The binder, a nanobody, covers a helix and the loop leading into it on a DUF1659 domain-containing protein from Enterococcaceae. The helix presents acidic side chains beside hydrophobic ones, while the loop offers backbone and side-chain groups for hydrogen bonding. All structures and outcomes here are computed, and none comes from an assay.

Target sequence: MEKIFDSKKSILTFKAVGDDKPRKQTLANLKESATDENILDLGDIFDSLAPKDEPLERLSIVNTHHYDM

Starting nanobody: EVQLVESGGGLVQPGGSLRLSCAASGFTLSDYSTSWVRQAPGKGLEWIGVIFPDGDKEYNPSLKSLVTISRDNSKNTLYLQMNSLRAEDTATYYCARYGYTRLGGGPIRTMIWGQGTTVTVSS

Predicted starting complex, target first:
């Protein structure tokens, strides 16, 4: 019985503007081989492209796997 | 001293292909994550993809089928291969270095851009 990779994604949460909810951007379809270091570098890229008053505040990594029983 | 210089842009017909180059100087390209970014006239910046120091790559999902990033470490040069070009791919294409340089005792995040190379897709 083997753990089977389904997906990897990152959710970027940017600082809210005014009283609105924080803006989120999903980086879907990341390779299983993508390391935390590489994903953090990708977060820095998106932070540098974000509006100056909306810096990146949080980067989350979501891994999904399954087992066939 | 630290420089990125893009080249290879020009006029190309729809359906055509083009390879852009980004020559790096003043640093070793494979020590940093580097990416391609484009800006269509009158629009914001759009990320194309990145190659990491370990050689792994990630792409913008909407462009993934059209582009390939590669790196030649012996020439310290980053490449963007573009295929099946469309009028909407008309833009200035930039390469960018991301990551940090440690100075003294901590990371300093830096971003360095090239000056860009212009691609026009038109019949």
């Amino acid at each position: 019985m083997e753990k089977i990779f389904d997906s990897k994604k990152s959710i970027l949460t940017f600082k809210a503007v005014g009283d609105d909810k924080p803006r989120k951007q999903t980086l879907a379809n990341l390779k299983e081989s993508a390391t935390d270091e590489n994903i953090l570098d990708l977060g820095d890229i998106f932070d540098s492209l974000a509006p100056k008053d909306e810096p990146l505040e949080r980067l989350s990594i979501v891994n999904t796997h399954h087992y066939d029983m | 001293e630290v420089q990125l210089v893009e080249s290879g842009g020009g006029l190309v017909q729809p359906g055509g292909s083009l390879r852009l180059s980004c020559a790096a100087s003043g640093f070793t390209l494979s020590d940093y994550s580097t990416s391609w970014v484009r800006q269509a006239p009158g629009k914001g910046l759009e990320w194309i993809g990145v190659i990491f120091p370990d050689g792994d790559k990630e792409y913008n999902p909407s462009l993934k089928s059209l582009v390939t990033i590669s790196r030649d470490n012996s020439k310290n040069t980053l490449y963007l291969q573009m295929n099946s070009l469309r009028a909407e791919d008309t833009a200035t294409y930039y390469c960018a270095r991301y990551g940090y340089t440690r100075l003294g005792g901590g990371p300093i995040r830096t971003m360095i851009w090239g000056q860009g190379t212009t691609v026009t897709v038109s019949s």

Numbering runs sequentially along each chain, with no antibody scheme. Each round changes the baseline, the best binder so far.

## Round 1: D56N

In the binder's CDR2, D56 forms a salt bridge with target K31 and a hydrogen bond with target S33. With D56N, the binder is predicted to bind more tightly, and this becomes the baseline. N56 gives up the salt bridge but hydrogen-bonds to target N38 and to both the side chain and backbone of target S33. An amide donates as well as accepts hydrogen bonds, which probably suits this polar corner.

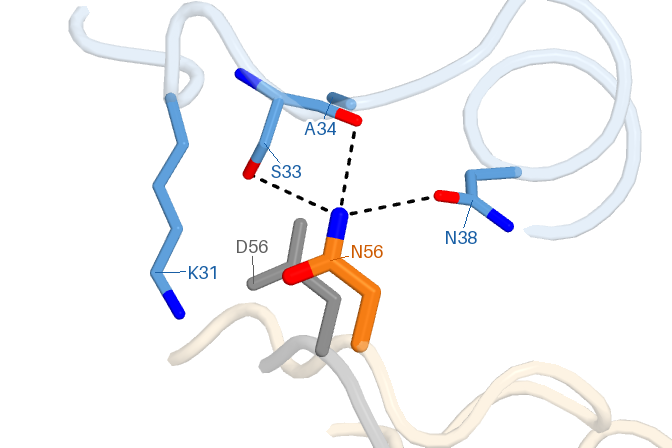
D56N near target K31, S33, A34 and N38, with the old side chain gray, the new one orange and target residues blue. Each close-up shows one of several predicted models, with close polar atoms joined by dashes; the text follows the consensus of the predictions, so the two can differ.

## Round 2: N56Y

N56 now links target S33 and N38. N56Y makes a roughly equivalent binder in the model, so asparagine stays. Tyrosine lies against target K31, A34 and N38 and bonds to the K31 backbone, while binder D54, K57 and E58 lose hydrogen bonds. The added packing may offset those losses.

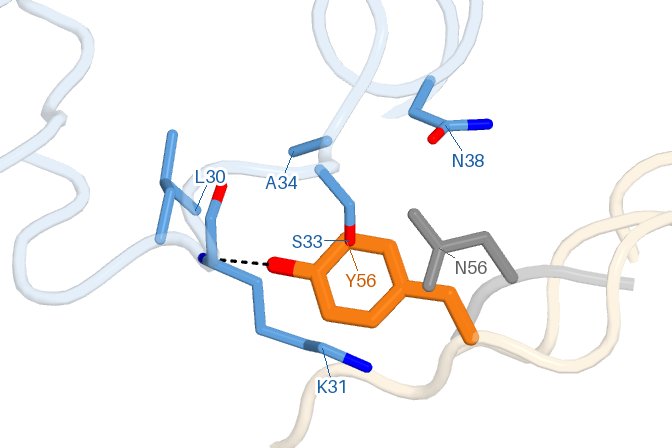
N56Y beside target L30, K31, S33, A34 and N38.

## Round 3: F52S

The ring of CDR2's F52 rests on target N38 and D41. F52S is predicted to be highly detrimental to binding and is dropped. The variant cannot be placed reliably on the target. Serine is probably too small to cover the helix as the ring does.

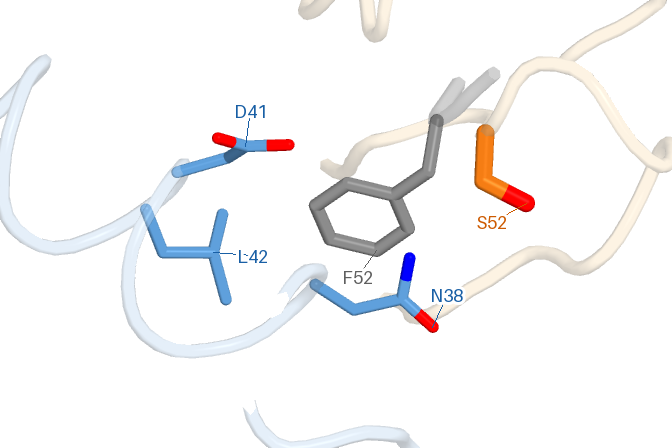
F52S near target N38, D41 and L42.

## Round 4: S35R

S35, in CDR1, only grazes target I45. Checked in silico, S35R looks like a major downgrade. No dependable complex emerges, but a long, charged side chain plausibly fits poorly beside this hydrophobic surface.

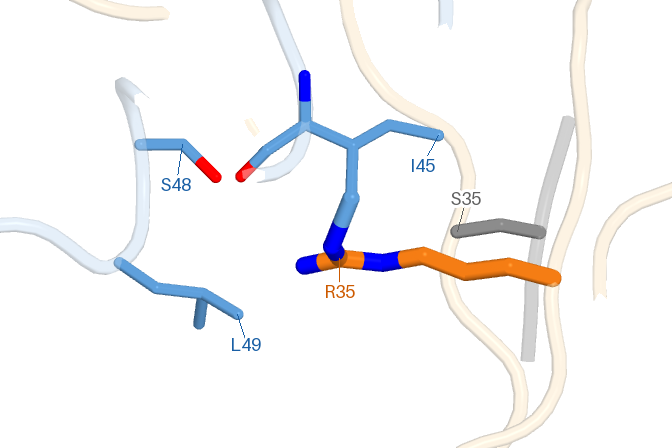
S35R with target I45, S48 and L49.

## Round 5: E58D

CDR2's E58 touches target L30 and hydrogen-bonds to the backbone of target K31. With E58D, predicted binding is far weaker, and the binder's placement becomes uncertain. Aspartate keeps the charge but is one methylene shorter, suggesting that reach matters here.

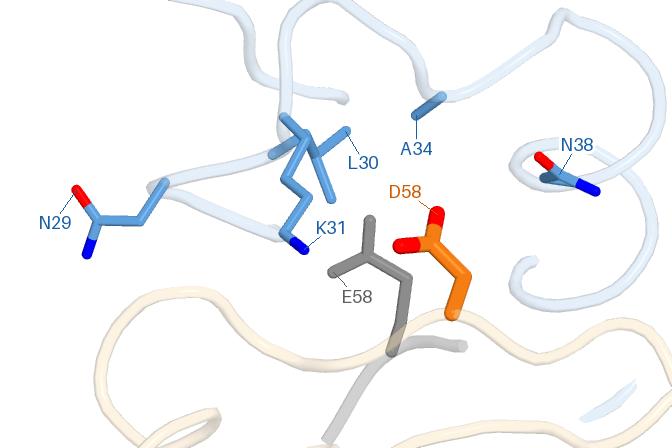
E58D near target N29, L30, K31, A34 and N38.

## Round 6: F52N and K57G

F52 covers target N38 and D41, while K57, also in CDR2, bonds through its backbone to target K31. Together, F52N and K57G make a much poorer predicted binder, with no trustworthy structure. Losing the ring or loosening the loop with glycine could each be responsible.

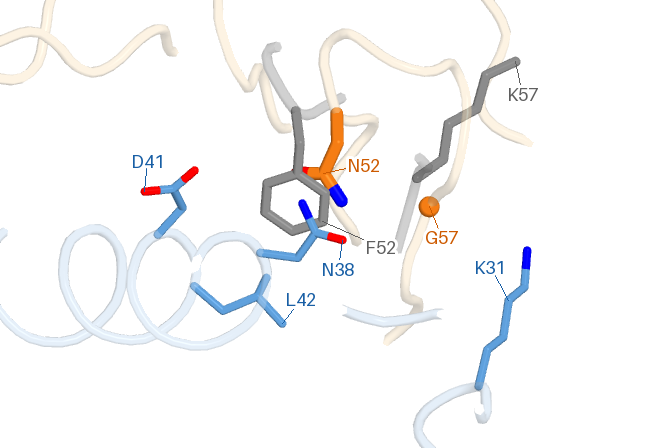
F52N and K57G with target K31, N38, D41 and L42.

## Round 7: F52T

Threonine replaces the F52 ring over target N38 and D41. The change is expected to harm binding severely, and its contacts cannot be assigned. Although branched, threonine probably offers too little surface, like serine.

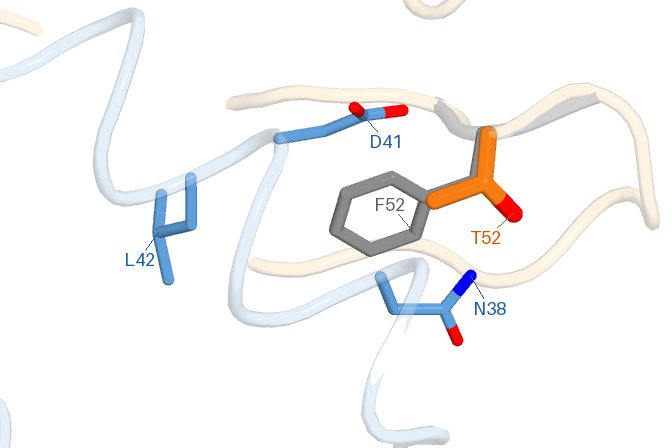
F52T overlaid on the earlier design's pose, near target N38, D41 and L42.

## Round 8: Y100K and R109P

In CDR3, Y100 brushes target D44, while R109 lies against D44 and forms a salt bridge with it. Computationally, the pair looks like an upgrade, and both changes join the baseline. K100 lightly touches target D41, and P109 has no consistent partner, so direct contacts do not explain the gain. Lysine may complement the acidic helix, or proline may stiffen the loop, but neither is tested alone.

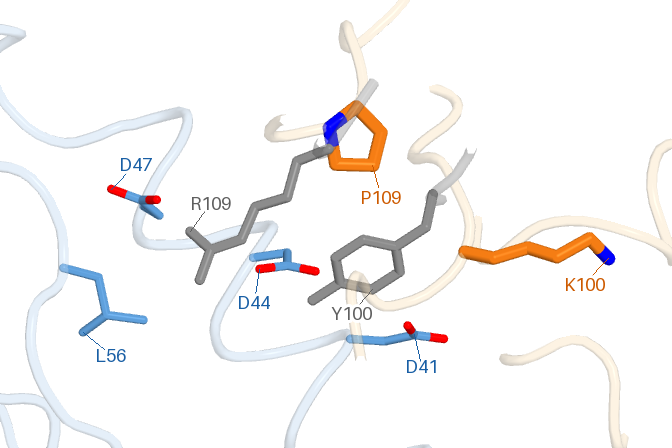
Y100K and R109P with target D41, D44, D47 and L56.

## Round 9: N56R and E58A

In this baseline, N56 hydrogen-bonds to target K31, S33 and N38, while E58 contacts target L30, L42 and the K31 backbone. With N56R and E58A, modelled binding is much weaker, and no clear arrangement emerges. Shortening E58 already proves costly in round 5, though arginine may also disturb the polar network.

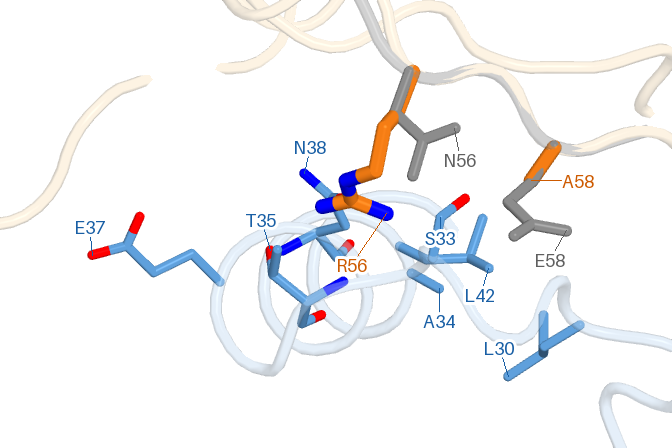
N56R and E58A overlaid on the earlier pose, among target residues including L30, S33, N38 and L42.

## Round 10: S33R and D54Q

The binder's own S33, in CDR1, touches and hydrogen-bonds to target D41, and CDR2's D54 bonds to target N38. Relative to the baseline, S33R with D54Q gives a far poorer predicted binder. Its geometry is uncertain, but either longer side chain could crowd a closely fitted site.

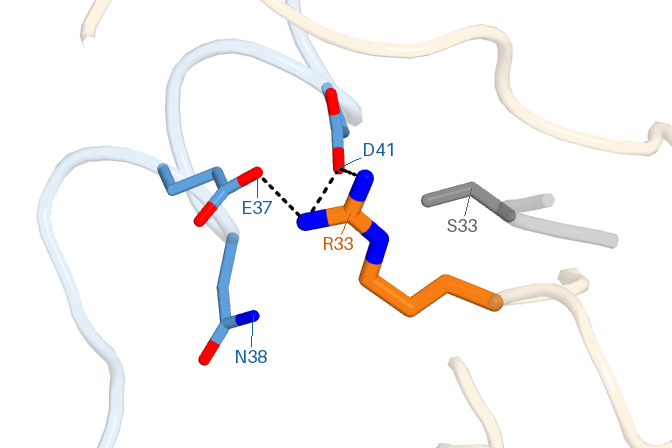
S33R near target E37, N38 and D41.

## Round 11: K57V

K57 meets target K31 through a backbone hydrogen bond. K57V is predicted to be detrimental to binding, so lysine stays. Valine keeps that bond, but neighbouring E58 loses contact with target L42. A small local shift may be involved, although the contacts leave the cause unclear.

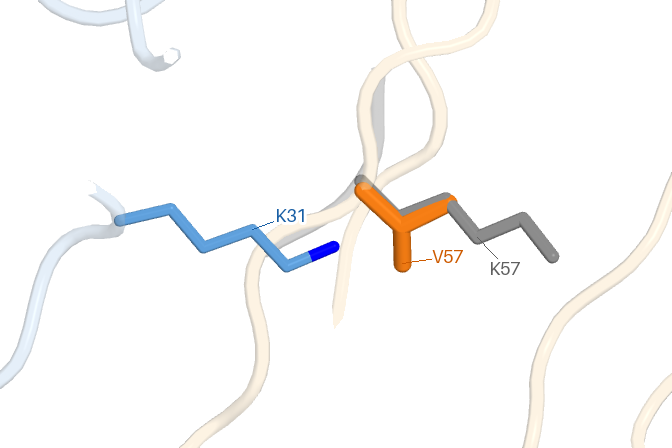
K57V beside target K31.

## Round 12: D54G

D54 supplies a hydrogen bond to target N38. In silico, D54G looks like a steep downgrade. Glycine makes no lasting contact, although binder L103 gains one with target E37. The missing bond, perhaps with a more flexible CDR2, is the likely cost.

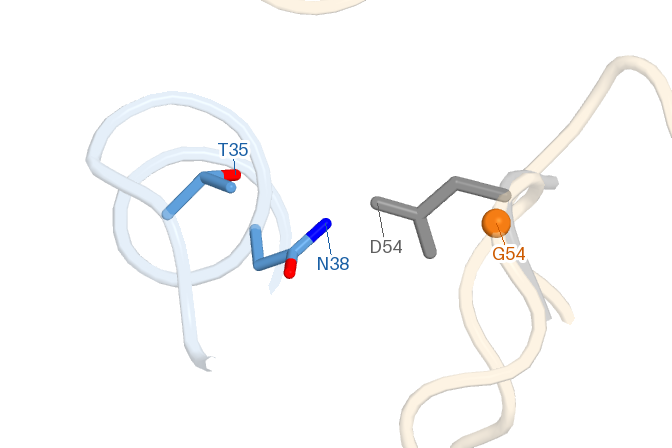
D54G near target T35 and N38.

## Round 13: F52S and R102E

F52 sits on target N38 and D41, and CDR3's R102 forms a salt bridge with target D44. With F52S and R102E, the binder is predicted to bind far less tightly, in no well-defined position. Glutamate might repel target D44, but F52S is damaging alone, so the effect of the charge reversal is unknown.

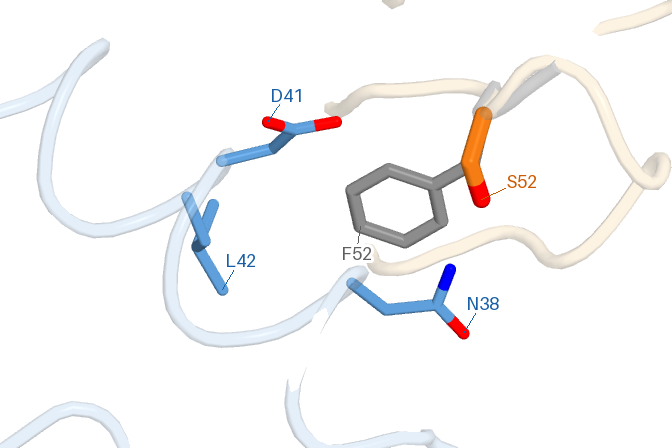
F52S overlaid on the earlier pose, with target N38, D41 and L42.

## Round 14: S33N

Binder S33 lies against target D41 and hydrogen-bonds to it. S33N makes a much poorer binder in the calculation. Asparagine retains both interactions, so the contacts do not account for the drop. Its extra bulk may be hard to accommodate.

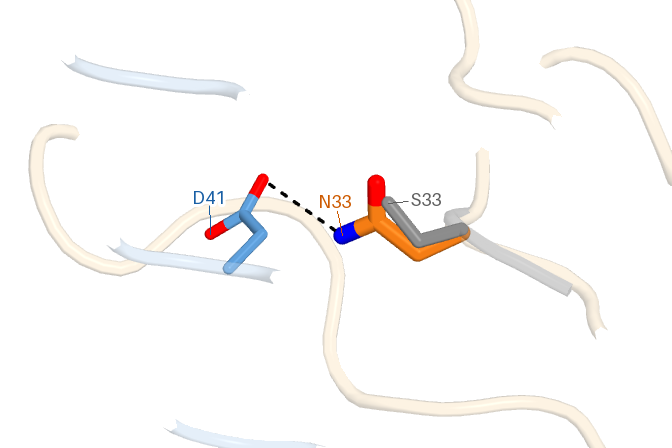
Binder change S33N beside target D41.

## Round 15: F52S

F52S is now tried alone on the round 8 baseline, replacing the ring against target N38 and D41. It is again predicted to be strongly detrimental, with no reliable complex. The CDR3 changes apparently cannot compensate for the missing ring.

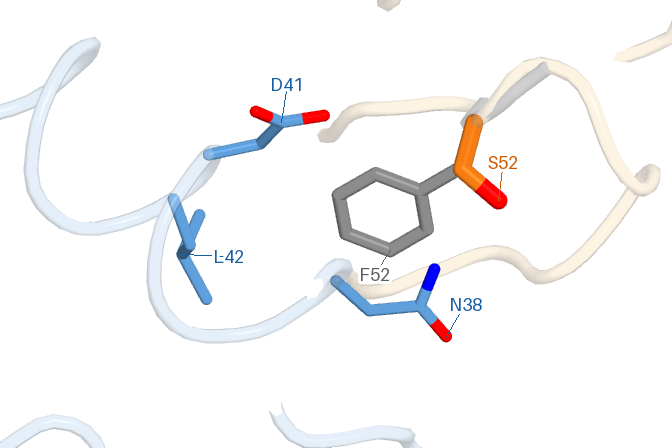
F52S laid onto the earlier pose, beside target N38, D41 and L42.

## Round 16: Y98L

Y98, in CDR3, rests against target I45. In the model, Y98L looks like a large upgrade, and it enters the baseline. Leucine contacts target D41 and D44 as well as I45. Binder T101 gains a hydrogen bond to target D41, and binder L103 and P109 now meet target E37 and D44, respectively, although E58 loses target L42. The smaller side chain may let CDR3 settle more closely along the helix.

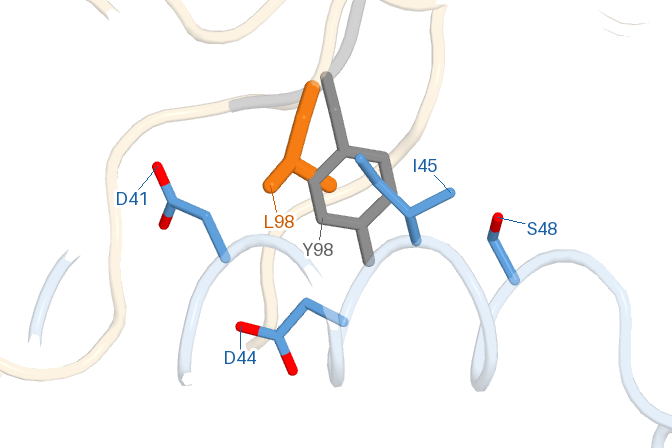
Y98L with target D41, D44, I45 and S48.

## Round 17: M111L

CDR3's M111 touches target I45 and S48. With M111L, predicted binding is about as tight, and methionine stays. Leucine keeps only the S48 contact, while binder N56 gains a hydrogen bond to target K31. These small differences may cancel.

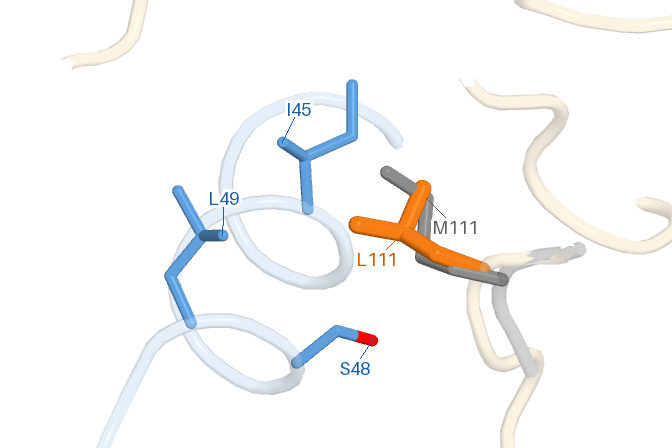
M111L near target I45, S48 and L49.

## Round 18: K57I and L103I

K57 bonds through its backbone to target K31, and CDR3's L103 leans on target E37 and L40. K57I with L103I makes a roughly equivalent predicted binder, so neither is kept. I57 preserves the bond, I103 has no persistent contact, and binder T101 loses target E37. Those contacts may be dispensable, or the two changes may offset each other.

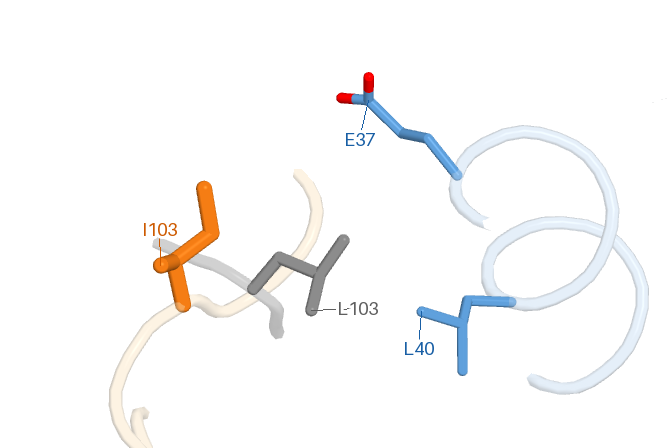
L103I near target E37 and L40.

## The resulting design

The best design comes from round 16 and carries D56N, Y98L, Y100K and R109P. It is predicted to bind far better than the starting nanobody, with a confidently modelled interface.

Final sequence: EVQLVESGGGLVQPGGSLRLSCAASGFTLSDYSTSWVRQAPGKGLEWIGVIFPDGNKEYNPSLKSLVTISRDNSKNTLYLQMNSLRAEDTATYYCARLGKTRLGGGPIPTMIWGQGTTVTVSS

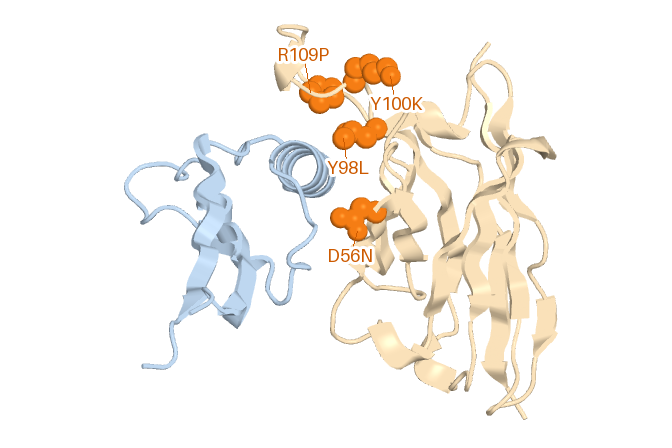
The final complex, with the target pale blue, the binder pale orange and side chains that differ from the start as orange spheres.

## What this target wants

Around the target's loop and the start of its helix, the predictions favor a broad ring at binder 52, aspartate at 54 and glutamate's reach at 58. At 56, they prefer asparagine to aspartate, with tyrosine about as good as asparagine.

Along the helix, they favor a small serine at binder 33 against target D41, and leucine at 98 against target D41, D44 and I45. Binder K100 and P109 are favored as a pair, and 111 accepts methionine or leucine. Binder L45, W47, V50 and W113 cover hydrophobic target L42, I45, F46 and L49, and R102 pairs with target D44, though no round isolates their contributions.

The predictions argue against small polar residues at binder 52, a shorter side chain at 58, glycine at 54, valine at 57, and added bulk at 33 or 35.